Client: The surface this antibody Fv covers is mostly helical, with an acidic stretch, a pair of leucines and a run of basic side chains interspersed with glycines. It belongs to spore protein alpha/beta from Bacillota.

The target sequence is: MSRRNRLINPKAEQAMDHLKYEVAKDLGLDDDIRDRGFGEMTTREVGKIGGNMVKKMITIAEEQMANR

The starting binder is: VH: QVQLVQSGAEVKKPGASVKVSCKGSGYTFTDYLIHWVRQAPGQRLEWIGEIVPVIGQAYYNQKFKGRVTLTVDISASTAYMELSSLRSEDTAVYYCAREDLGNIGSSAFDVWGQGTLVTVSS VL: DVVMTQSPLSLPVTPGEPASISCRSSQSLVTSKGYNFLNWYLQKPGQSPQLLIYGASNRASGVPDRFSGSGSGTDFTLKISRVEAEDVGVYYCMQTRSDPATFGQGTKVEIK

The predicted pose of the binder on its target:
Amino acid sequence: MSRRNRLINPKAEQAMDHLKYEVAKDLGLDDDIRDRGFGEMTTREVGKIGGNMVKKMITIAEEQMANR
Amino acid sequence: QVQLVQSGAEVKKPGASVKVSCKGSGYTFTDYLIHWVRQAPGQRLEWIGEIVPVIGQAYYNQKFKGRVTLTVDISASTAYMELSSLRSEDTAVYYCAREDLGNIGSSAFDVWGQGTLVTVSS
Amino acid sequence: DVVMTQSPLSLPVTPGEPASISCRSSQSLVTSKGYNFLNWYLQKPGQSPQLLIYGASNRASGVPDRFSGSGSGTDFTLKISRVEAEDVGVYYCMQTRSDPATFGQGTKVEIK
């Protein structure tokens, strides 16, 4: 049984947090997050982090499939 | 050629809803955010909200939250804005505009649709 | 909301002369990394807005080099070194540093 906004694999939560920070850093937002926190981010910043996380996950999945 | 093409002008009565489409072409639709902006006659531009097509998540100016819904159809490279409970002060030209998903520090609304006039009159 | 104030609101110009438009924000638009979330748009008569300057000072693709932007923090300027007839329209500054994104009142540039 799945629940809204809950990861199927709990160990993936730490990996997703790392990916989120890595994406924020690549976008140049790491200093802002340290100073303002995630809760003070604009919708543009939140949307860009989320969108880039998904694109990176798709890239990882495509690489795994290509190794078959 | 990169462009955003919007649906045609609409005339609506107060209390009705309107849905404006914005079709992107000449670029990868999921690499960009889509913003919606309006301009009432003789007034400054006003930001309505944005949607991130790759995840389907919308964000709204609190002024419009509860009356506006932003959606996308990725397979059609089309964004939609629906505004409900229309009033005469909602008479404006409504624009869509794109913004690069991958750049915070140097990006802006670089391509705009041609605009859609929505007229609300009784 | 961050208030964006433009000056002047009306700017009649003679072709070939320089023009300057001021934009002031009620809050700082610069990050610790030095990015200014301030953009300039031109809306020519009967057209949608077009991007001129992003990040306070960077010209968008295809924008002539007679357009330049400067400033940081709360005070910004758009300059046109020699105004041409095709430059008429309404110029808007916009900030994206804080939600919601907000625009200035516009500066109407016209040939006198």

Consultant: The structures and binding changes are all computed from modelled interfaces, not measured. I mark binder residues HC or LC for heavy or light chain, numbered sequentially along each; unmarked residues are the target's.

Client: HC I104, in CDR-H3, rests against the target's L27 and L29. What is the verdict on HC I104->V: tighter, looser or the same?

Consultant: About the same, as predicted, so the parent sequence, our best so far, stands. Valine keeps L27 but loses L29, a contact that seems to matter little here.

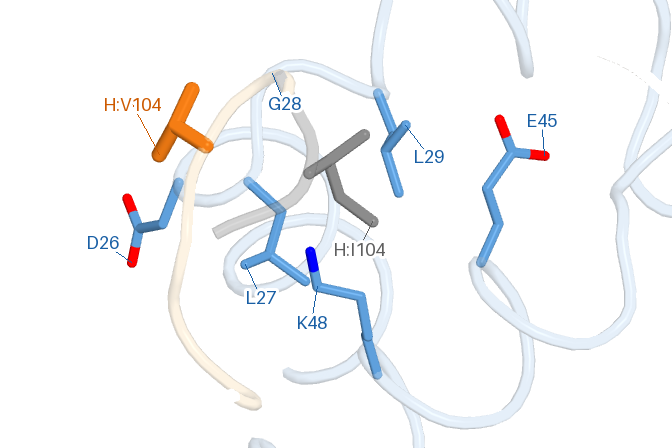
HC I104->V near L27 and L29, with the old side chain gray, the new one orange and target residues blue. Only one of the repeated predictions is pictured each time, with dashes for its possible hydrogen bonds; the discussion ignores those that don't recur across predictions.

Client: LC R97, in CDR-L3, forms a salt bridge with D32 but sits near the positive R36. Which way does LC R97->T push binding?

Consultant: Predicted binding stays put. Threonine only grazes T42, and LC S32 gains a hydrogen bond to D32. That bond and reduced repulsion may offset the lost bridge.

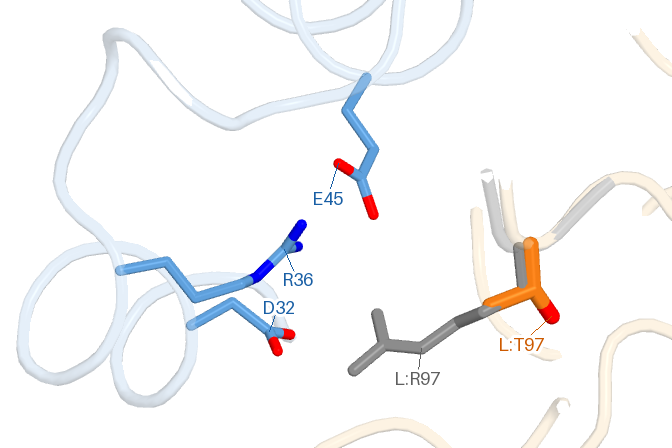
LC R97->T near target D32 and R36.

Client: HC S107, in CDR-H3, brushes R44 and K48. Is HC S107->T beneficial, detrimental or neutral?

Consultant: Neutral in the model. Threonine makes the same faint contacts, so its extra methyl apparently adds little.

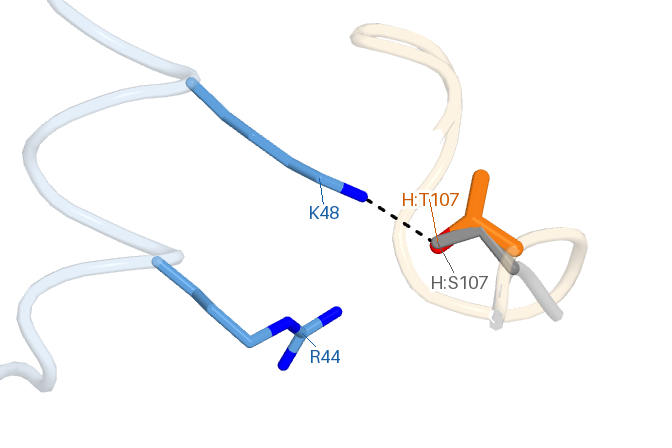
HC S107->T beside target R44 and K48.

Client: HC G102, in the same loop, hardly reaches L27. Does HC G102->F make binding tighter, looser or the same?

Consultant: Tighter, by prediction, and this design becomes the parent sequence. The ring lies against N52 and K55. K55 also gains contacts with HC T30, HC V54 and HC L101, although LC R97 loses its bridge to D32. Added bulk probably helps the loops settle around this part of the helix.

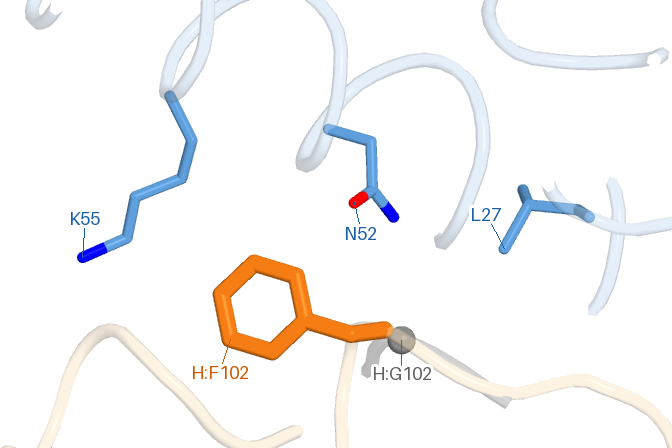
HC G102->F with target L27, N52 and K55.

Client: LC K33, in CDR-L1, touches G28 and forms salt bridges with D30 and D31. In which direction does LC K33->Y move affinity?

Consultant: Downward in the prediction, so lysine stays. Tyrosine leans on D32 but has no positive charge to pair with the aspartates, which likely outweighs the contacts gained elsewhere.

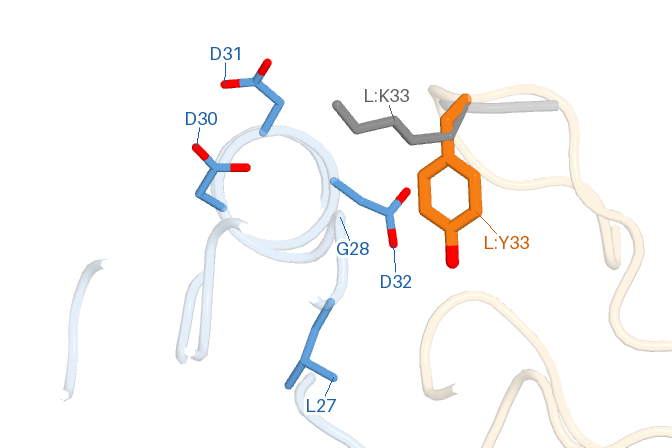
LC K33->Y near target G28, D30, D31 and D32.

Client: In the current parent sequence, HC I104 contacts L27, L29, E45 and K48, and its backbone hydrogen-bonds to R44. Which label fits HC I104->V here: beneficial, detrimental or neutral?

Consultant: Beneficial, the model says, and it is carried forward. Valine keeps both leucines and the backbone bond while shedding E45 and K48, and LC R97 regains its bridge to D32. With HC F102 present, the smaller side chain may fit better: one mutation can fare differently in different surroundings.

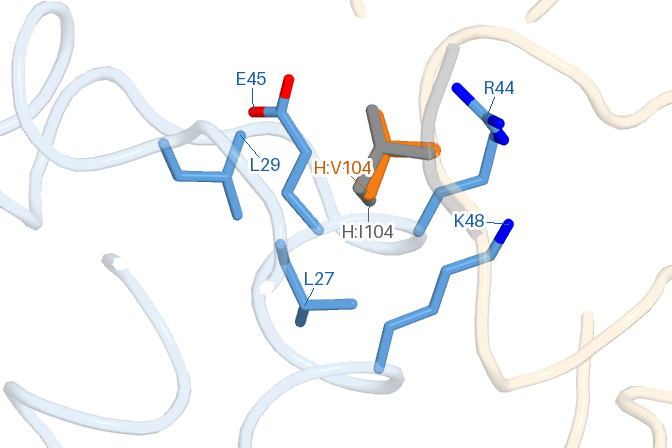
HC I104->V among target L27, L29, R44, E45 and K48.

Client: LC K33 now lies against D31 and forms a salt bridge with it. Your verdict on LC K33->Y in this background?

Consultant: Far looser, as computed. Tyrosine touches G28 and D32, but the bridge is gone, and R44 loses its bridge to HC E99 and hydrogen bond to LC T96. Both tyrosine designs suggest that this acidic patch prefers a positive partner.

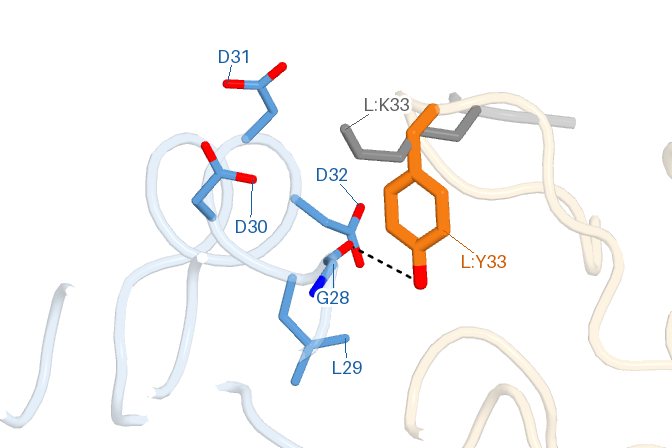
LC K33->Y beside the target stretch from G28 to D32.

Client: HC T28, in CDR-H1, just skims K55. Where does HC T28->Y send binding?

Consultant: Essentially nowhere, by prediction. Tyrosine finds no lasting contact, presumably because it sits at the rim of the interface.

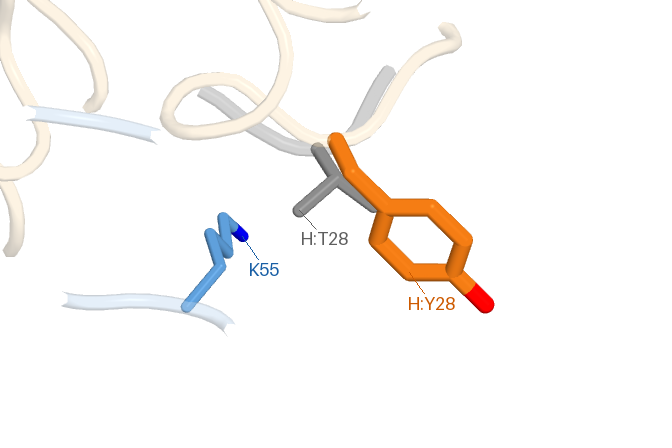
HC T28->Y with target K55.

Client: LC F37, in CDR-L1, has only slight contact with E45. Would you call LC F37->L beneficial, detrimental or neutral?

Consultant: Beneficial in the prediction, so it joins the parent sequence. Leucine itself merely grazes R44, but LC S32 gains contact with D31 and hydrogen bonds to D32. The benefit may be indirect, with a smaller residue letting the loop approach the acidic patch.

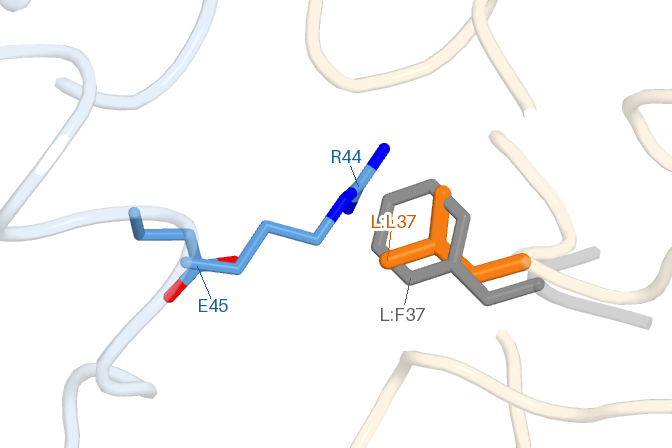
LC F37->L near target R44 and E45.

Client: HC S107 lightly touches R44 and K48. Is binding tighter, looser or the same with HC S107->D?

Consultant: The modelled result is about the same, and serine stays. Aspartate forms salt bridges with both residues, but HC E99 loses its bridge to R44 and HC D100 its backbone bond to K48. The new acid seems largely to replace existing interactions.

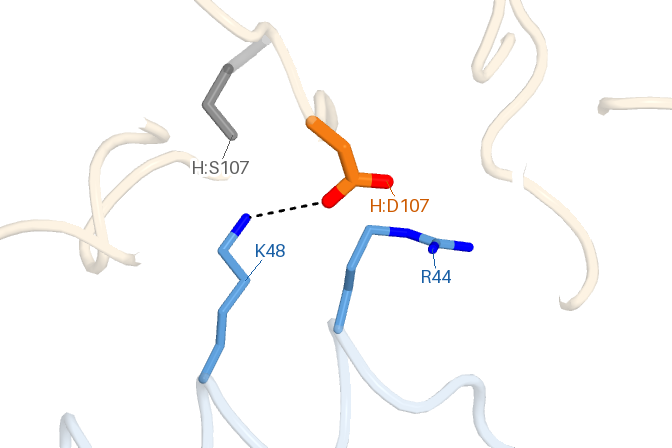
HC S107->D near target R44 and K48, with the old binder laid onto the new pose.

Client: HC F102 currently sits against N52. Which way does HC F102->S shift binding?

Consultant: Downward, according to the model. Serine hydrogen-bonds to N52, but K55 loses the three neighboring contacts that arrive with phenylalanine. A small polar group apparently cannot substitute for the ring's bulk.

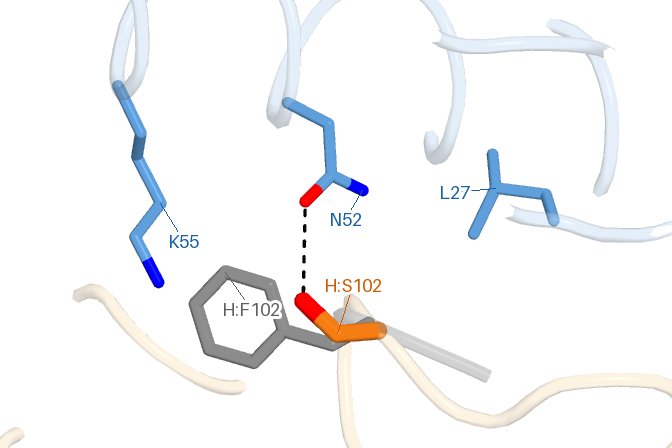
HC F102->S with target L27, N52 and K55.

Client: HC E50, in CDR-H2, nestles against T43 and R44, hydrogen-bonding to T43 and the R44 backbone. How would you label HC E50->G?

Consultant: Neutral for predicted binding, and the parent sequence is unchanged. Glycine makes no steady contact, and the contacts do not explain why losing so much costs so little.

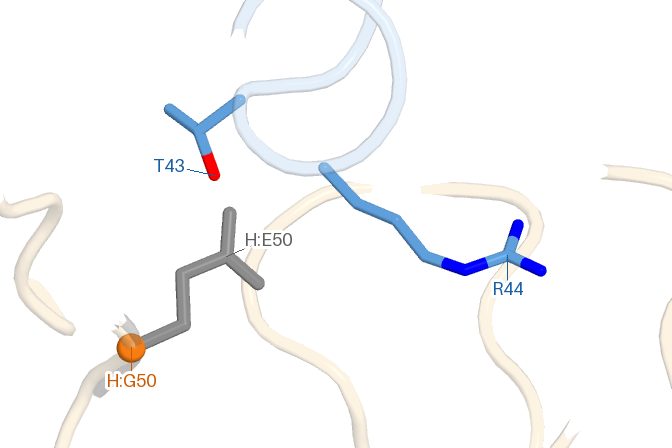
HC E50->G beside target T43 and R44.

Client: HC G105, in CDR-H3, has no stable contact with the target. Tighter, looser or the same for HC G105->Q?

Consultant: Tighter in the model, making this the new parent sequence. Glutamine hydrogen-bonds to the backbone of G28, between the two leucines. Its reach probably gives the loop another anchor.

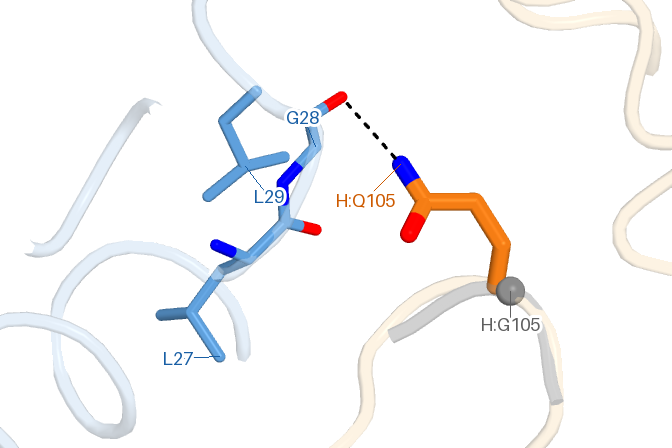
HC G105->Q near target L27, G28 and L29.

Client: HC E99, in CDR-H3, forms salt bridges with R44 and K48 and lies along the latter. In which direction does HC E99->Q push binding?

Consultant: Sharply downward, by prediction. No reliable bound arrangement emerges, so I cannot describe new contacts. Glutamine is similar in size but uncharged, which points to the negative charge as the important feature.

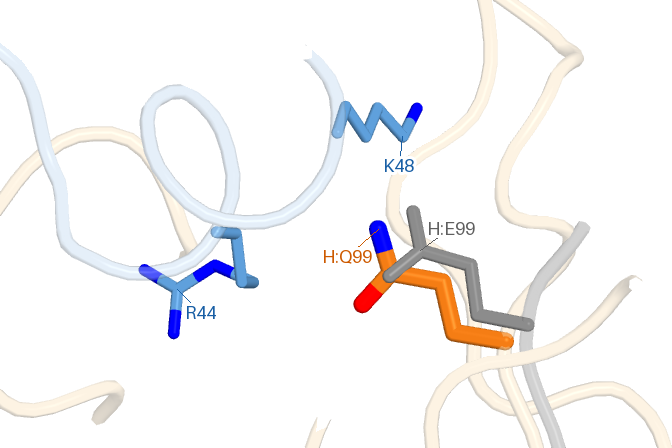
HC E99->Q with target R44 and K48.

Client: HC E50 still holds T43 and the R44 backbone. Is HC E50->S beneficial, detrimental or neutral?

Consultant: Neutral, as computed, so glutamate remains. Serine, like glycine, has no persistent contact. Together they suggest that a well-connected residue can still be dispensable.

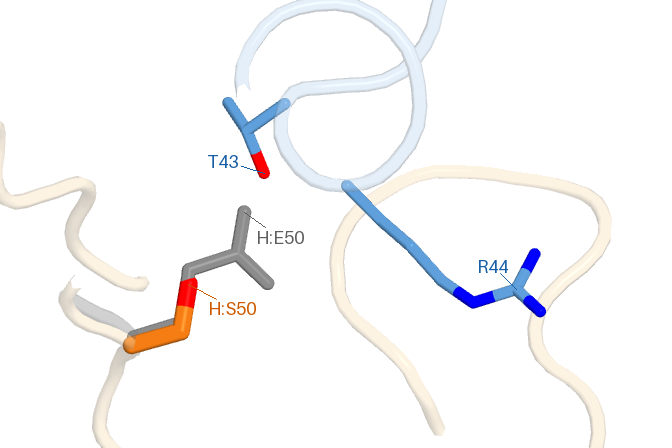
HC E50->S beside target T43 and R44.

Client: HC V104 touches L27 and L29, with a backbone hydrogen bond to R44. What is the verdict on HC V104->P?

Consultant: Looser, the model predicts. Proline keeps only L27, and HC Q105 loses its bond to G28. Proline's ring restricts the backbone and may bend the loop away from those partners.

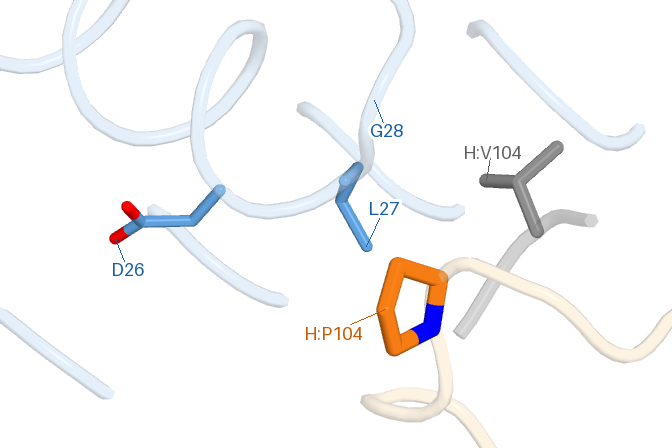
HC V104->P near target D26, L27 and G28, with the old binder laid onto the new pose.

Client: HC S107 now hydrogen-bonds to K48. Which way does HC S107->D take binding from this parent sequence?

Consultant: Downward in the prediction. Aspartate rests on R44 without forming salt bridges, and the bond from HC Q105 to G28 disappears. The earlier parent sequence has no such bond to lose, which may explain why it tolerates this mutation.

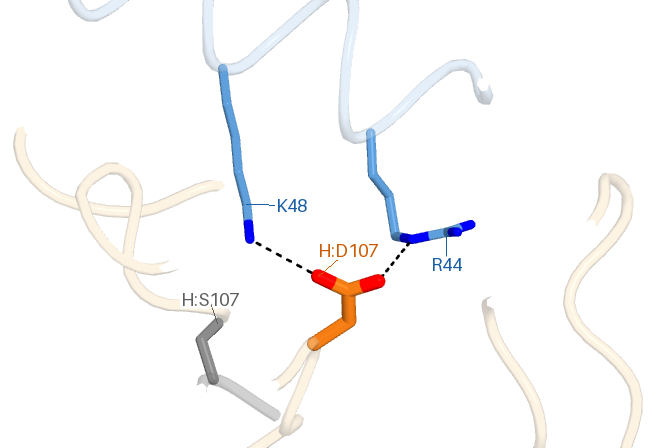
HC S107->D with target R44 and K48.

Client: HC Y59, in CDR-H2, covers T43, V46 and G47. Beneficial, detrimental or neutral for HC Y59->Q?

Consultant: Strongly detrimental, as modelled. Glutamine retains only T43, and LC S32 loses contacts with D32 and D35. A broad ring probably suits the flat surface that a glycine leaves on the helix better than a flexible polar chain does.

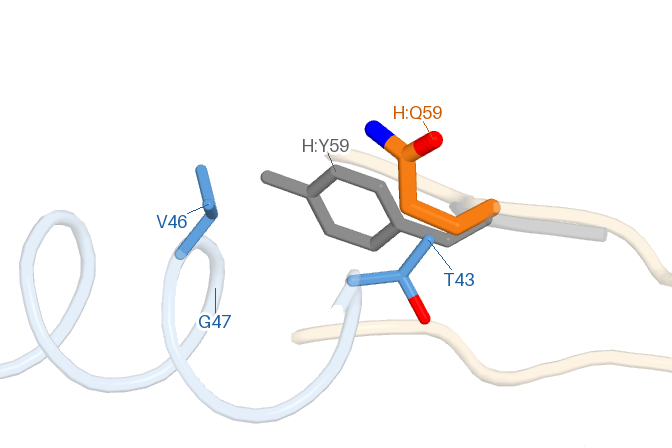
HC Y59->Q against target T43, V46 and G47.

Client: Which design ranks best overall?

Consultant: The one combining HC G102->F, HC I104->V, HC G105->Q and LC F37->L. Its predicted binding is far better than that of the starting binder, and its interface is modelled with confidence.

Its sequence is: VH: QVQLVQSGAEVKKPGASVKVSCKGSGYTFTDYLIHWVRQAPGQRLEWIGEIVPVIGQAYYNQKFKGRVTLTVDISASTAYMELSSLRSEDTAVYYCAREDLFNVQSSAFDVWGQGTLVTVSS VL: DVVMTQSPLSLPVTPGEPASISCRSSQSLVTSKGYNLLNWYLQKPGQSPQLLIYGASNRASGVPDRFSGSGSGTDFTLKISRVEAEDVGVYYCMQTRSDPATFGQGTKVEIK

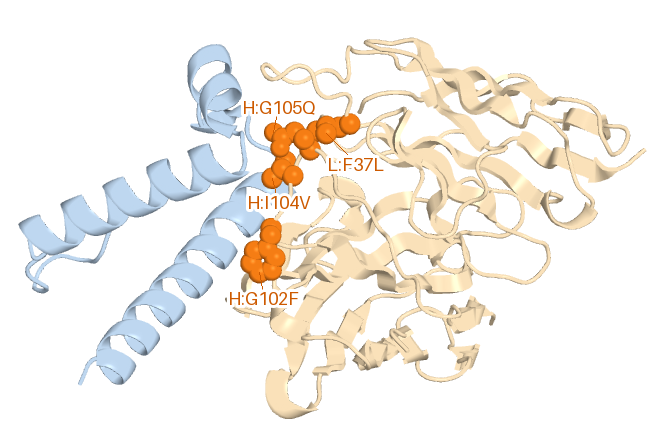
The whole final complex, with the target pale blue, the binder pale orange and side chains that differ from the start as orange spheres.

Client: What does this target want from a binder?

Consultant: The predictions favor matching charges in two places: an acid at HC 99 for R44 and K48, and a positive side chain at LC 33 for D30 and D31. They favor aromatic rings at HC 59, over T43, V46 and G47, and at HC 102, near N52 and K55. Alongside HC F102, they prefer a compact valine at HC 104 for L27 and L29, glutamine at HC 105 to reach the G28 backbone, and leucine over phenylalanine at LC 37.

They disfavor neutralizing either charge, trading either ring for a smaller polar group, or placing proline at HC 104. Aspartate at HC 107 is neutral at best. HC 28, HC 50 and LC 97 tolerate the substitutions discussed, with no predicted gain.